Minibinder design against an HTH hxlR-type domain protein

The target is an HTH hxlR-type domain-containing protein from Nitrososphaerota.

Target sequence: METEPKDVIVLGSIRRGRVKFSNIQSETKIAIDELNSILEELEKKNFITVEEKNGLFGKKIKLKITEEGSMELDRKIIHIQNKWKEMQSIYQSGDKQKLQEKMEENKSLLPTMMFFGMMDMVMFSMMFSMMGIGMSDYVSQESMPDGGTDGGGTDGGGFDFDIGF

Starting binder: ELEKLKKKFRDIFRKLKKKYVSEKPKNKEDAFKELKKFKKNMEKEIEEKAESGELDEDDVLDAESEFRNYILDFLVLLNEKVLELEQ

A model of the two together, with the target as the first chain:
């Protein structure tokens, strides 16, 4: 079972346009000390650059991915994407036991697949329906601000799909 | 702007959960159709607010991330509900 590739997620966050440390930390949920270590390693490998810009009230730090970093990210993305494609193929073949084995094998990669938009979320849900098991053991608990029961201030109750445009 | 949009997402997903998960068993395919329509509409709204300047680039990424998390959460709960009913 492969461990979660945190450096790949950090590189991806930066390539998507996250240039501030706080936004990367919030998006990735990586502890501050660990994120600093990952960023230092990525800079040493020349996968990212750190730019300092002076604002009116202090320094602004801007992170950018390099061409070498982007190529490394692509290699890692292709590897992980092939894992998703394998599960998709197994699902289409109908082999429940093999799908469950592969899903367990790839469990630590699922957050990365979701981050990069590799998986069809509806098909992912249908894989669990075919296996007859719940998704909760395979999906990381996201820190969702879903207070479900704290409906205070819900003046947007007019939300339905017909409001659209 | 960002917080108003996040509240909008939460309210819609609360209603979807009520309709398809908490109350009476519902057809999973109908839930998928409604989810896809909602996804399209919200992606368009994010794009429009980005073009108008109401959301900056970080706000757009935050909104997209939160929206994906709500979709995932809804699908997890729906999957668990369907499993309970098939017993």
């Amino acid at each position: 079972m492969e461990t979660e590739p945190k450096d790949v997620i950090v590189l991806g966050s930066i390539r998507r346009g996250r240039v501030k440390f706080s936004n990367i930390q919030s998006e990735t949920k990586i502890a501050i000390d660990e994120l600093n270590s990952i960023l230092e390693e990525l800079e040493k490998k020349n996968f990212i650059t750190v730019e300092e810009k002076n604002g009116l009230f202090g320094k602004k730090i801007k992170l950018k991915i390099t061409e070498e970093g982007s190529m490394e990210l692509d290699r890692k993305i292709i590897h992980i994407q092939n894992k998703w494609k394998e599960m998709q193929s197994i699902y289409q073949s109908g082999d429940k036991q093999k799908l469950q084995e592969k899903m367990e094998e790839n469990k630590s990669l699922l957050p990365t697949m979701m981050f990069f938009g590799m998986m069809d979320m509806v098909m992912f849900s249908m894989m669990f329906s075919m296996m007859g098991i719940g998704m909760s053991d395979y999906v990381s608990q996201e820190s969702m601000p879903d207070g479900g029961t704290d409906g205070g201030g819900t003046d947007g109750g007019g939300f339905d799909f017909d409001i659209g445009f | 702007e960002l917080e108003k949009l996040k509240k909008k997402f939460r309210d819609i997903f609360r209603k979807l959960k009520k309709k398809y998960v908490s109350e009476k068993p519902k057809n999973k395919e109908d839930a998928f159709k409604e989810l896809k329509k909602f996804k399209k509409n919200m992606e368009k709204e994010i794009e429009e607010k980005a073009e108008s300047g109401e959301l900056d680039e970080d706000d757009v990424l935050d909104a997209e991330s939160e929206f994906r998390n709500y979709i995932l959460d809804f699908l997890v709960l729906l999957n668990e509900k369907v499993l309970e009913l098939e017993q």

All structures and binding effects here are computed, and none is measured experimentally.

1. With N79L, in the binder's third helix, predicted affinity falls. N79 hydrogen-bonds to the backbone of target I133 and M135 and rests against M135. Leucine is similar in size but cannot make those bonds, which may be why this candidate has no reliable placement. The starting design remains the incumbent.

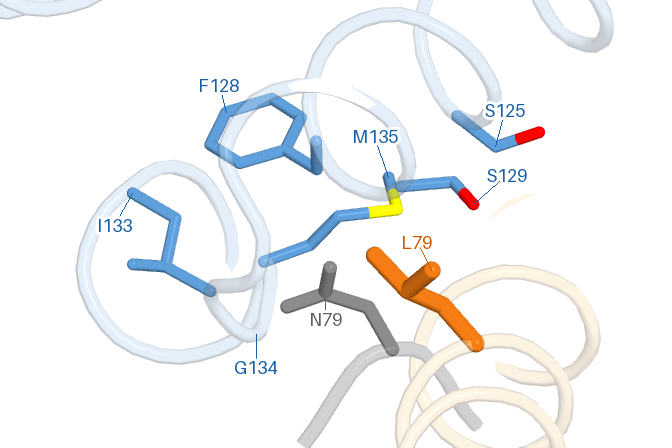
N79L near target I133 and M135, with the old side chain gray, the new one orange and target residues blue, as in all close-ups. The close-ups each come from a single predicted structure, whose polar contacts are dashed; a bond that most other predictions lack is treated as absent in the text.

2. Swapping E34P and L61V together lowers predicted affinity. E34, in helix 2, has no lasting target contact, while L61, in helix 3, lies against target R16 and R18. The candidate's binding mode is uncertain. Proline may disturb the helix and valine may reach less far, but the effects cannot be separated. Both are dropped.

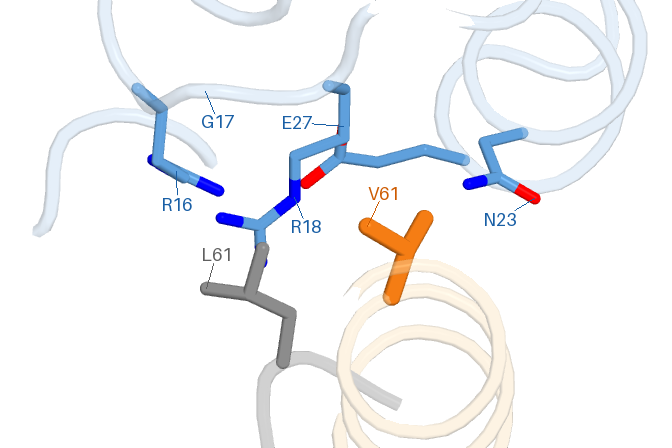
L61V near target R16, R18 and N23.

3. R14N and L72F come next, and predicted affinity falls. R14, in helix 1, holds no steady contact, whereas L72, in helix 3, nestles among target M114, M121 and V139. No dependable pose emerges. A rigid ring might crowd this hydrophobic patch, though the pairing leaves the cause open. The incumbent stays.

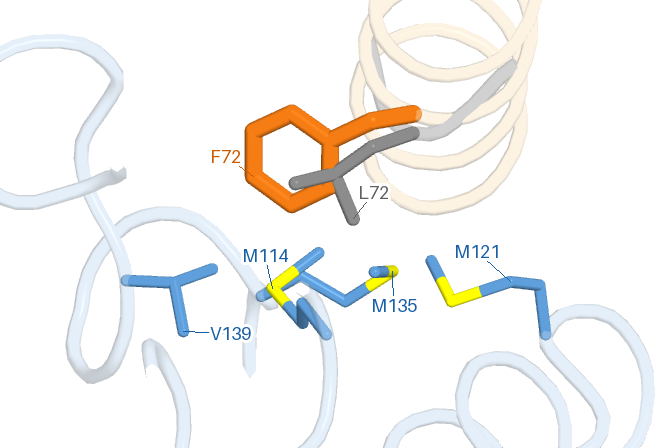
L72F near target M114, M121 and V139.

4. R14H leaves predicted affinity about level. The pose shifts, but histidine, like arginine, finds no lasting partner on the target, suggesting that the position contributes little. The swap is not kept.

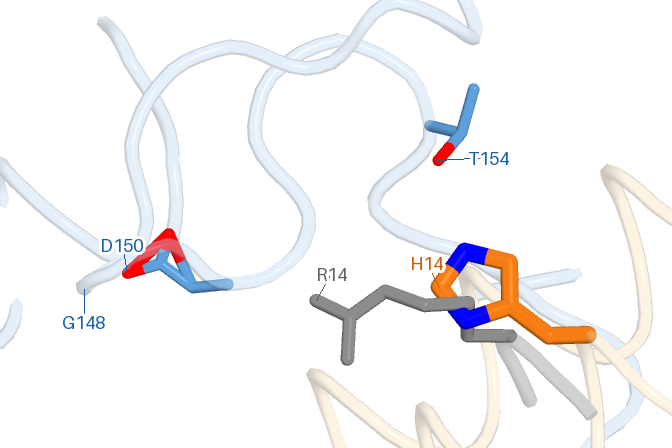
R14H with target G148, D150 and T154.

5. Under R14F, predicted affinity is essentially unchanged. In a shifted pose, the ring only grazes target T149 and D150. This glycine-rich stretch probably offers too little hydrophobic surface to reward an aromatic side chain. R14 remains.

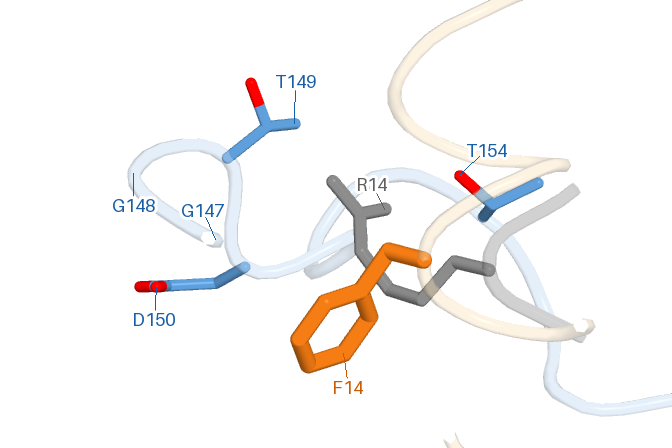
R14F near target T149 and D150.

6. V76M, in helix 3, holds predicted affinity roughly steady. Although the pose moves, methionine meets the same target residues as valine: M135, S136 and V139. The longer, flexible chain seems to be accommodated without adding anything. The incumbent stands.

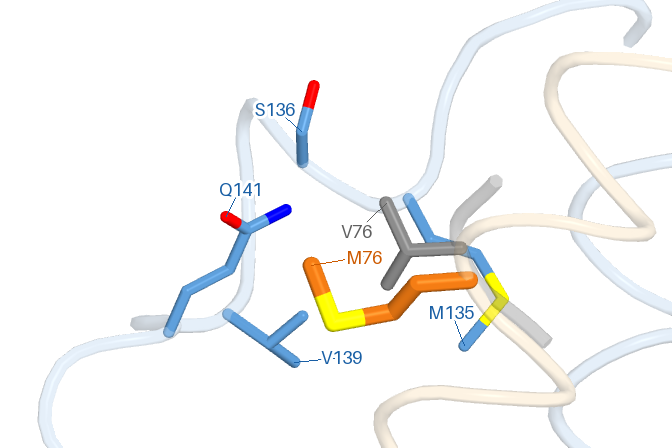
V76M near target M135, S136 and V139.

7. When V76W is combined with N79V, predicted affinity falls sharply. The candidate cannot be placed with confidence. Tryptophan may be too bulky beside target M135, S136 and V139, and valine cannot reproduce the hydrogen bonds from N79 to the target backbone. Either or both could be responsible, and neither is kept.

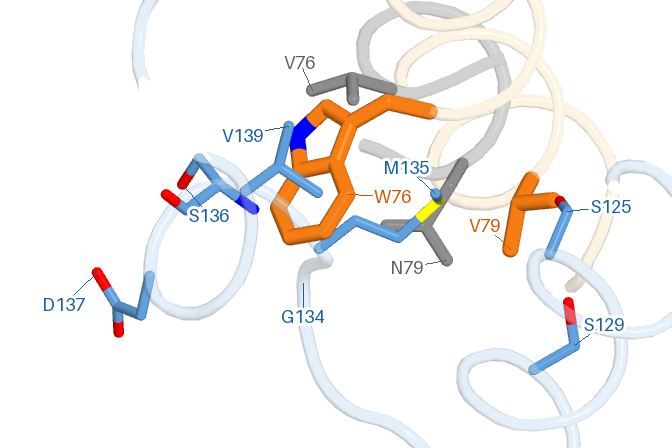
V76W and N79V laid onto the earlier design's pose, near target M135, S136 and V139.

8. With S65N, in helix 3, predicted affinity rises. Serine has no steady contact, but in an adjusted pose asparagine hydrogen-bonds to target R16 and E27. Its amide reaches farther and can both accept and donate hydrogen bonds, which plausibly suits these oppositely charged partners. This candidate becomes the incumbent.

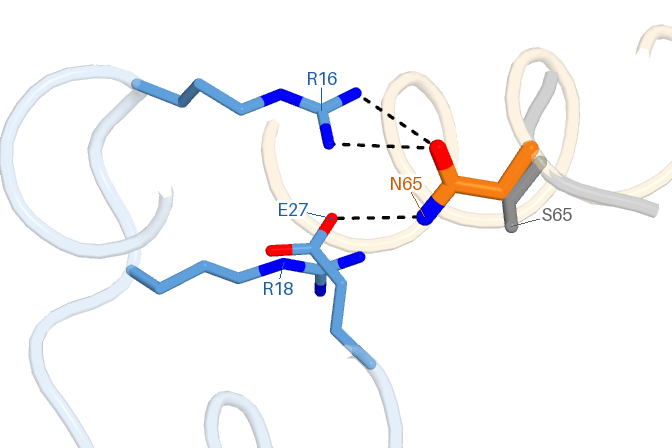
S65N near target R16 and E27.

9. D62Q, also in helix 3, makes predicted affinity fall. Aspartate forms a salt bridge with target R18, while neutral glutamine keeps no steady contact. The pose shifts and binder N65 loses its bond to target R16. Binder R68 also leaves the like-charged R16, but any relief appears insufficient to offset the losses. D62 is retained.

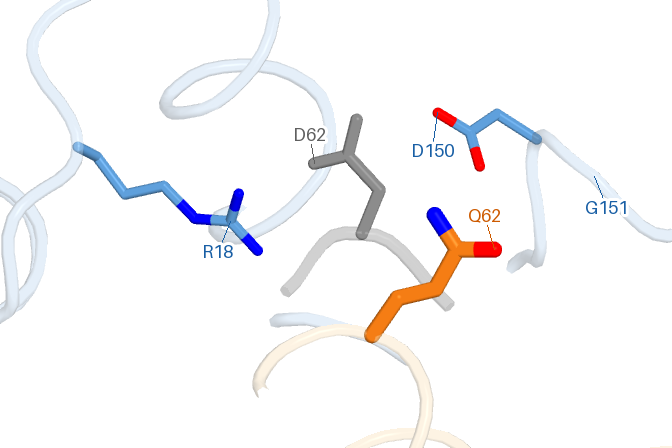
D62Q with target R18, D150 and G151.

10. Predicted affinity hardly changes with K17Y, in helix 1. Neither side chain engages the target consistently. The pose moves and binder N79 loses a contact with target G134, apparently at little cost. The incumbent stays.

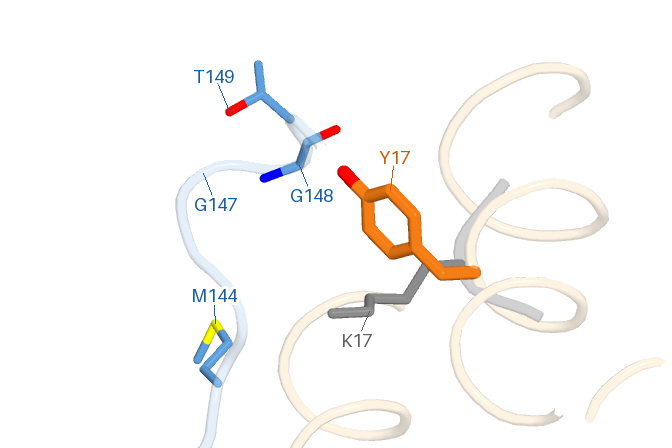
K17Y with target M144, G147, G148 and T149.

11. V76T raises predicted affinity. Threonine keeps valine's contacts with target M135 and S136 but gives up V139. As the pose shifts, binder R10 gains a salt bridge to target D150, binder R68 settles against target M121, and binder E80 hydrogen-bonds to the backbone of target S136. Threonine shows no hydrogen bond of its own to the target, so the benefit may come from this reseating. The new incumbent carries S65N and V76T.

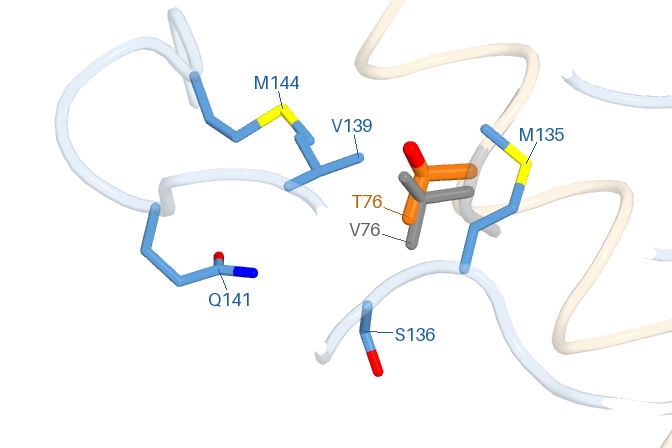
V76T near target M135, S136 and V139.

12. With L61N, predicted affinity falls steeply. Leucine lies against target R16 and R18, whereas asparagine holds no steady contact. In the altered pose, binder R10 loses its salt bridge to target D150, and binder D58 its hydrogen bond to target N23. Arginine has a hydrocarbon stem beneath its charged tip, and leucine probably suits that surface better than a polar amide does. The swap is discarded.

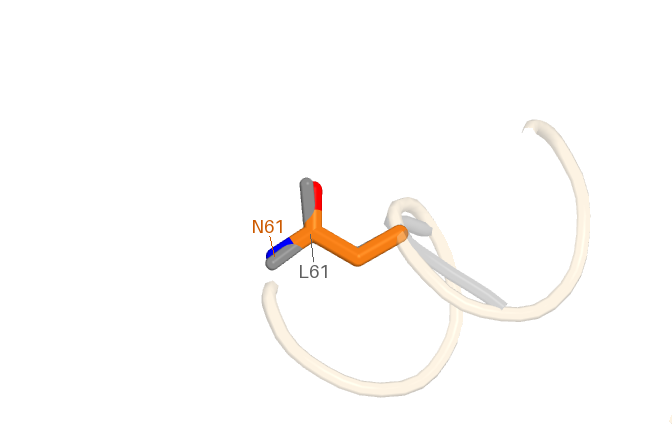
L61N, with the old binder laid onto the new pose and no target residue close enough to draw.

13. D58N and N79S, both in helix 3, bring a large fall in predicted affinity. D58 has a salt bridge to target R18 and a hydrogen bond to target N23, while N58 only hydrogen-bonds to R18. S79 still touches target M135 but loses the G134 contact and the backbone bonds to I133 and M135, perhaps because it is too short. The pose shifts, and binder R10 parts from target D150. With both ends of the helix affected, neither swap can be singled out. The incumbent stands.

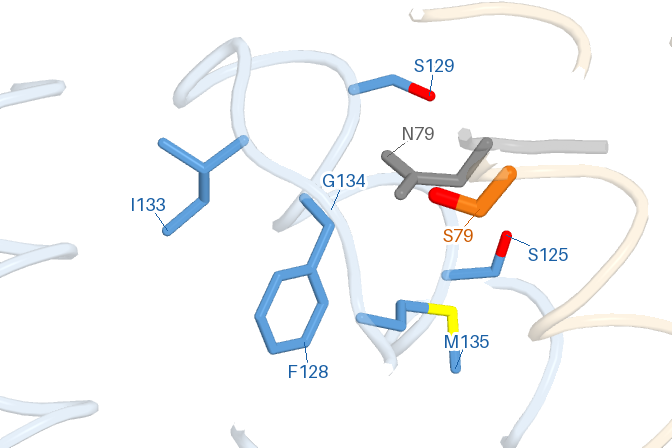
N79S near target I133, G134 and M135.

14. After F32M, in helix 2, predicted affinity falls substantially. Phenylalanine covers target V122 and M126, but methionine reaches only V122. The shifted pose brings binder T76 against target V139, without making up the loss. The broad ring seems to be what spans this patch, so hydrophobicity alone may not suffice. F32 stays.

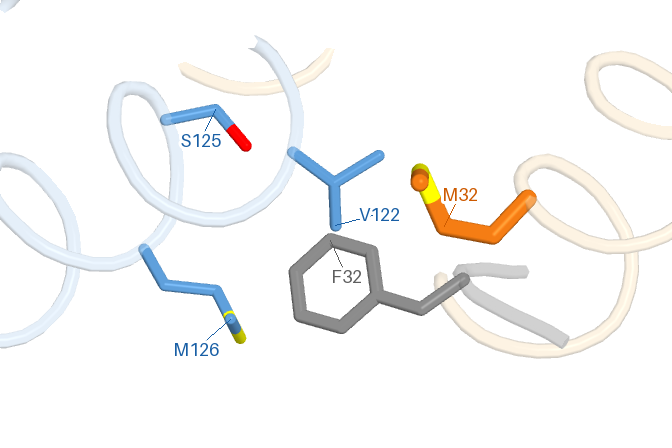
F32M near target V122, S125 and M126.

15. L61S produces a steep fall in predicted affinity. Serine only brushes target R16, R18 and E27, where leucine sits firmly against the arginines. Binder N65 loses its bond to target R16, and binder R10 its bridge to target D150. Like L61N, this suggests that nonpolar bulk here supports polar contacts elsewhere. Leucine is kept.

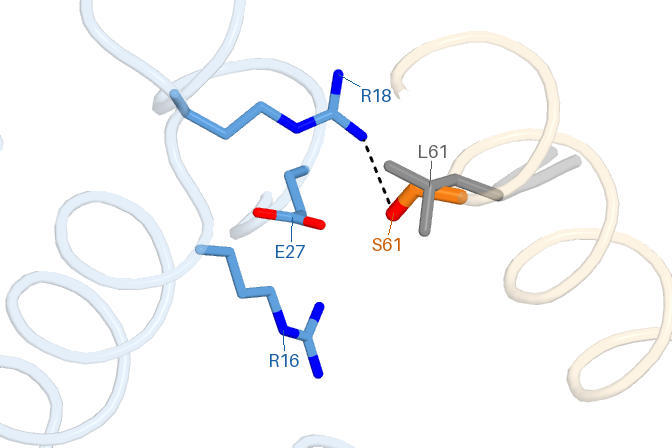
L61S near target R16, R18 and E27.

16. For D73M with N79F, both in helix 3, predicted affinity falls heavily. In the incumbent, D73 touches target M144 and N79 bonds to the backbone of target I133 and M135. The candidate yields no trustworthy pose. Loss of the amide fits the earlier results at position 79, although D73M may also contribute. Both are dropped.

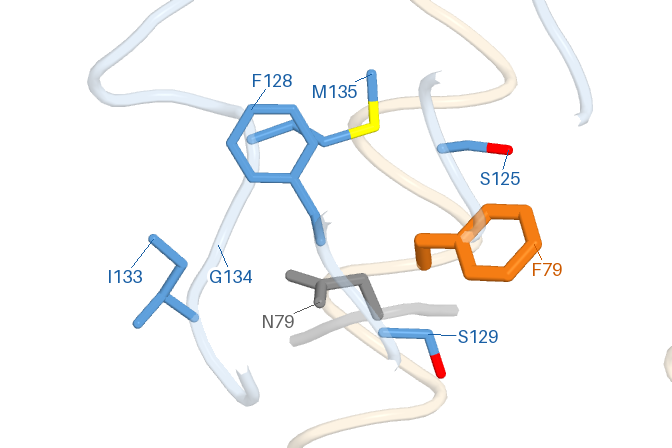
N79F near target I133, G134 and M135.

17. F38Q and R68Q are made together, and predicted affinity rises. Position 38, in helix 2, has no steady target contact before or after. In helix 3, R68 touches target M121, hydrogen-bonds to the backbone of target M114 and sits near the like-charged target R16. In a shifted pose, Q68 gives up M121 but keeps the backbone bond without the positive charge. Reduced repulsion is a plausible explanation, but an indirect effect of F38Q cannot be excluded. Both swaps enter the incumbent.

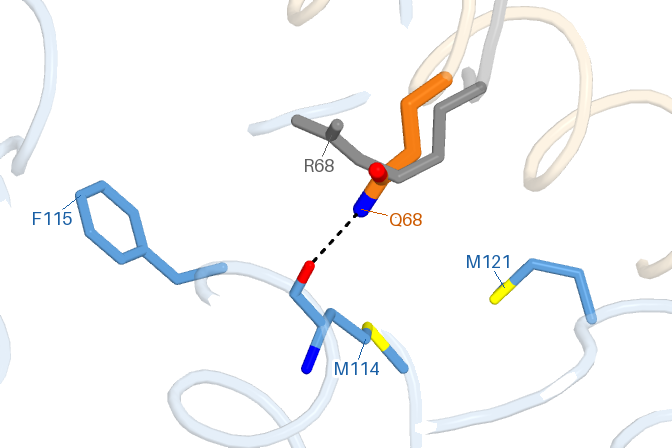
R68Q near target M114, F115 and M121.

The best design overall is candidate 17, carrying F38Q, S65N, R68Q and V76T. Its predicted affinity is far above that of the starting binder, and its interface is modelled with confidence.

Final binder: ELEKLKKKFRDIFRKLKKKYVSEKPKNKEDAFKELKKQKKNMEKEIEEKAESGELDEDDVLDAENEFQNYILDFLTLLNEKVLELEQ

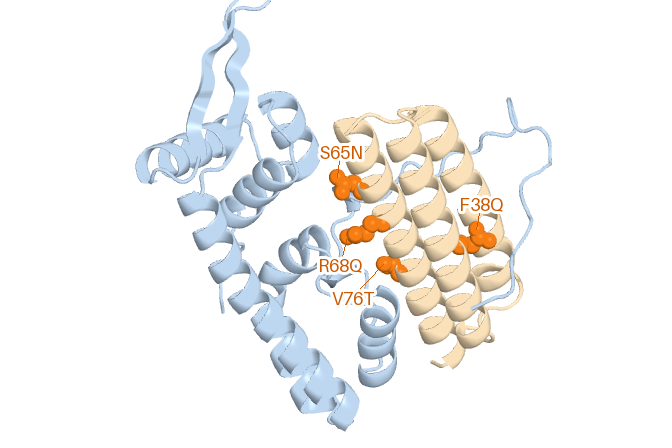
The final complex, with the target pale blue, the binder pale orange and side chains that differ from the start as orange spheres.

The predictions favor an interface carried mainly by binder helix 3, with polar anchors flanking a hydrophobic middle. Near target R16, R18, N23 and E27, they favor an acid at binder position 62, leucine at 61 and asparagine at 65, with D58 adding a salt bridge to R18. A neutral amide at 68 looks suitable, though it is tested only alongside F38Q.

In the middle, binder I71, L72 and L75 cover the patch around target M121. From helix 2, the ring of F32 spans target V122 and M126, and K28 hydrogen-bonds to target S129. At the far end, the predictions favor threonine at binder position 76 and asparagine at 79, whose amide bonds to the backbone of target I133 and M135, while binder E80 bonds to target S136.

The modelled results argue against small polar residues at binder position 61, neutralizing D62, trading F32 for methionine or replacing N79. Large rings at 72 and 76 are suspect, though seen only in paired swaps, and the swaps tried alone at 14 and 17 offer no predicted gain.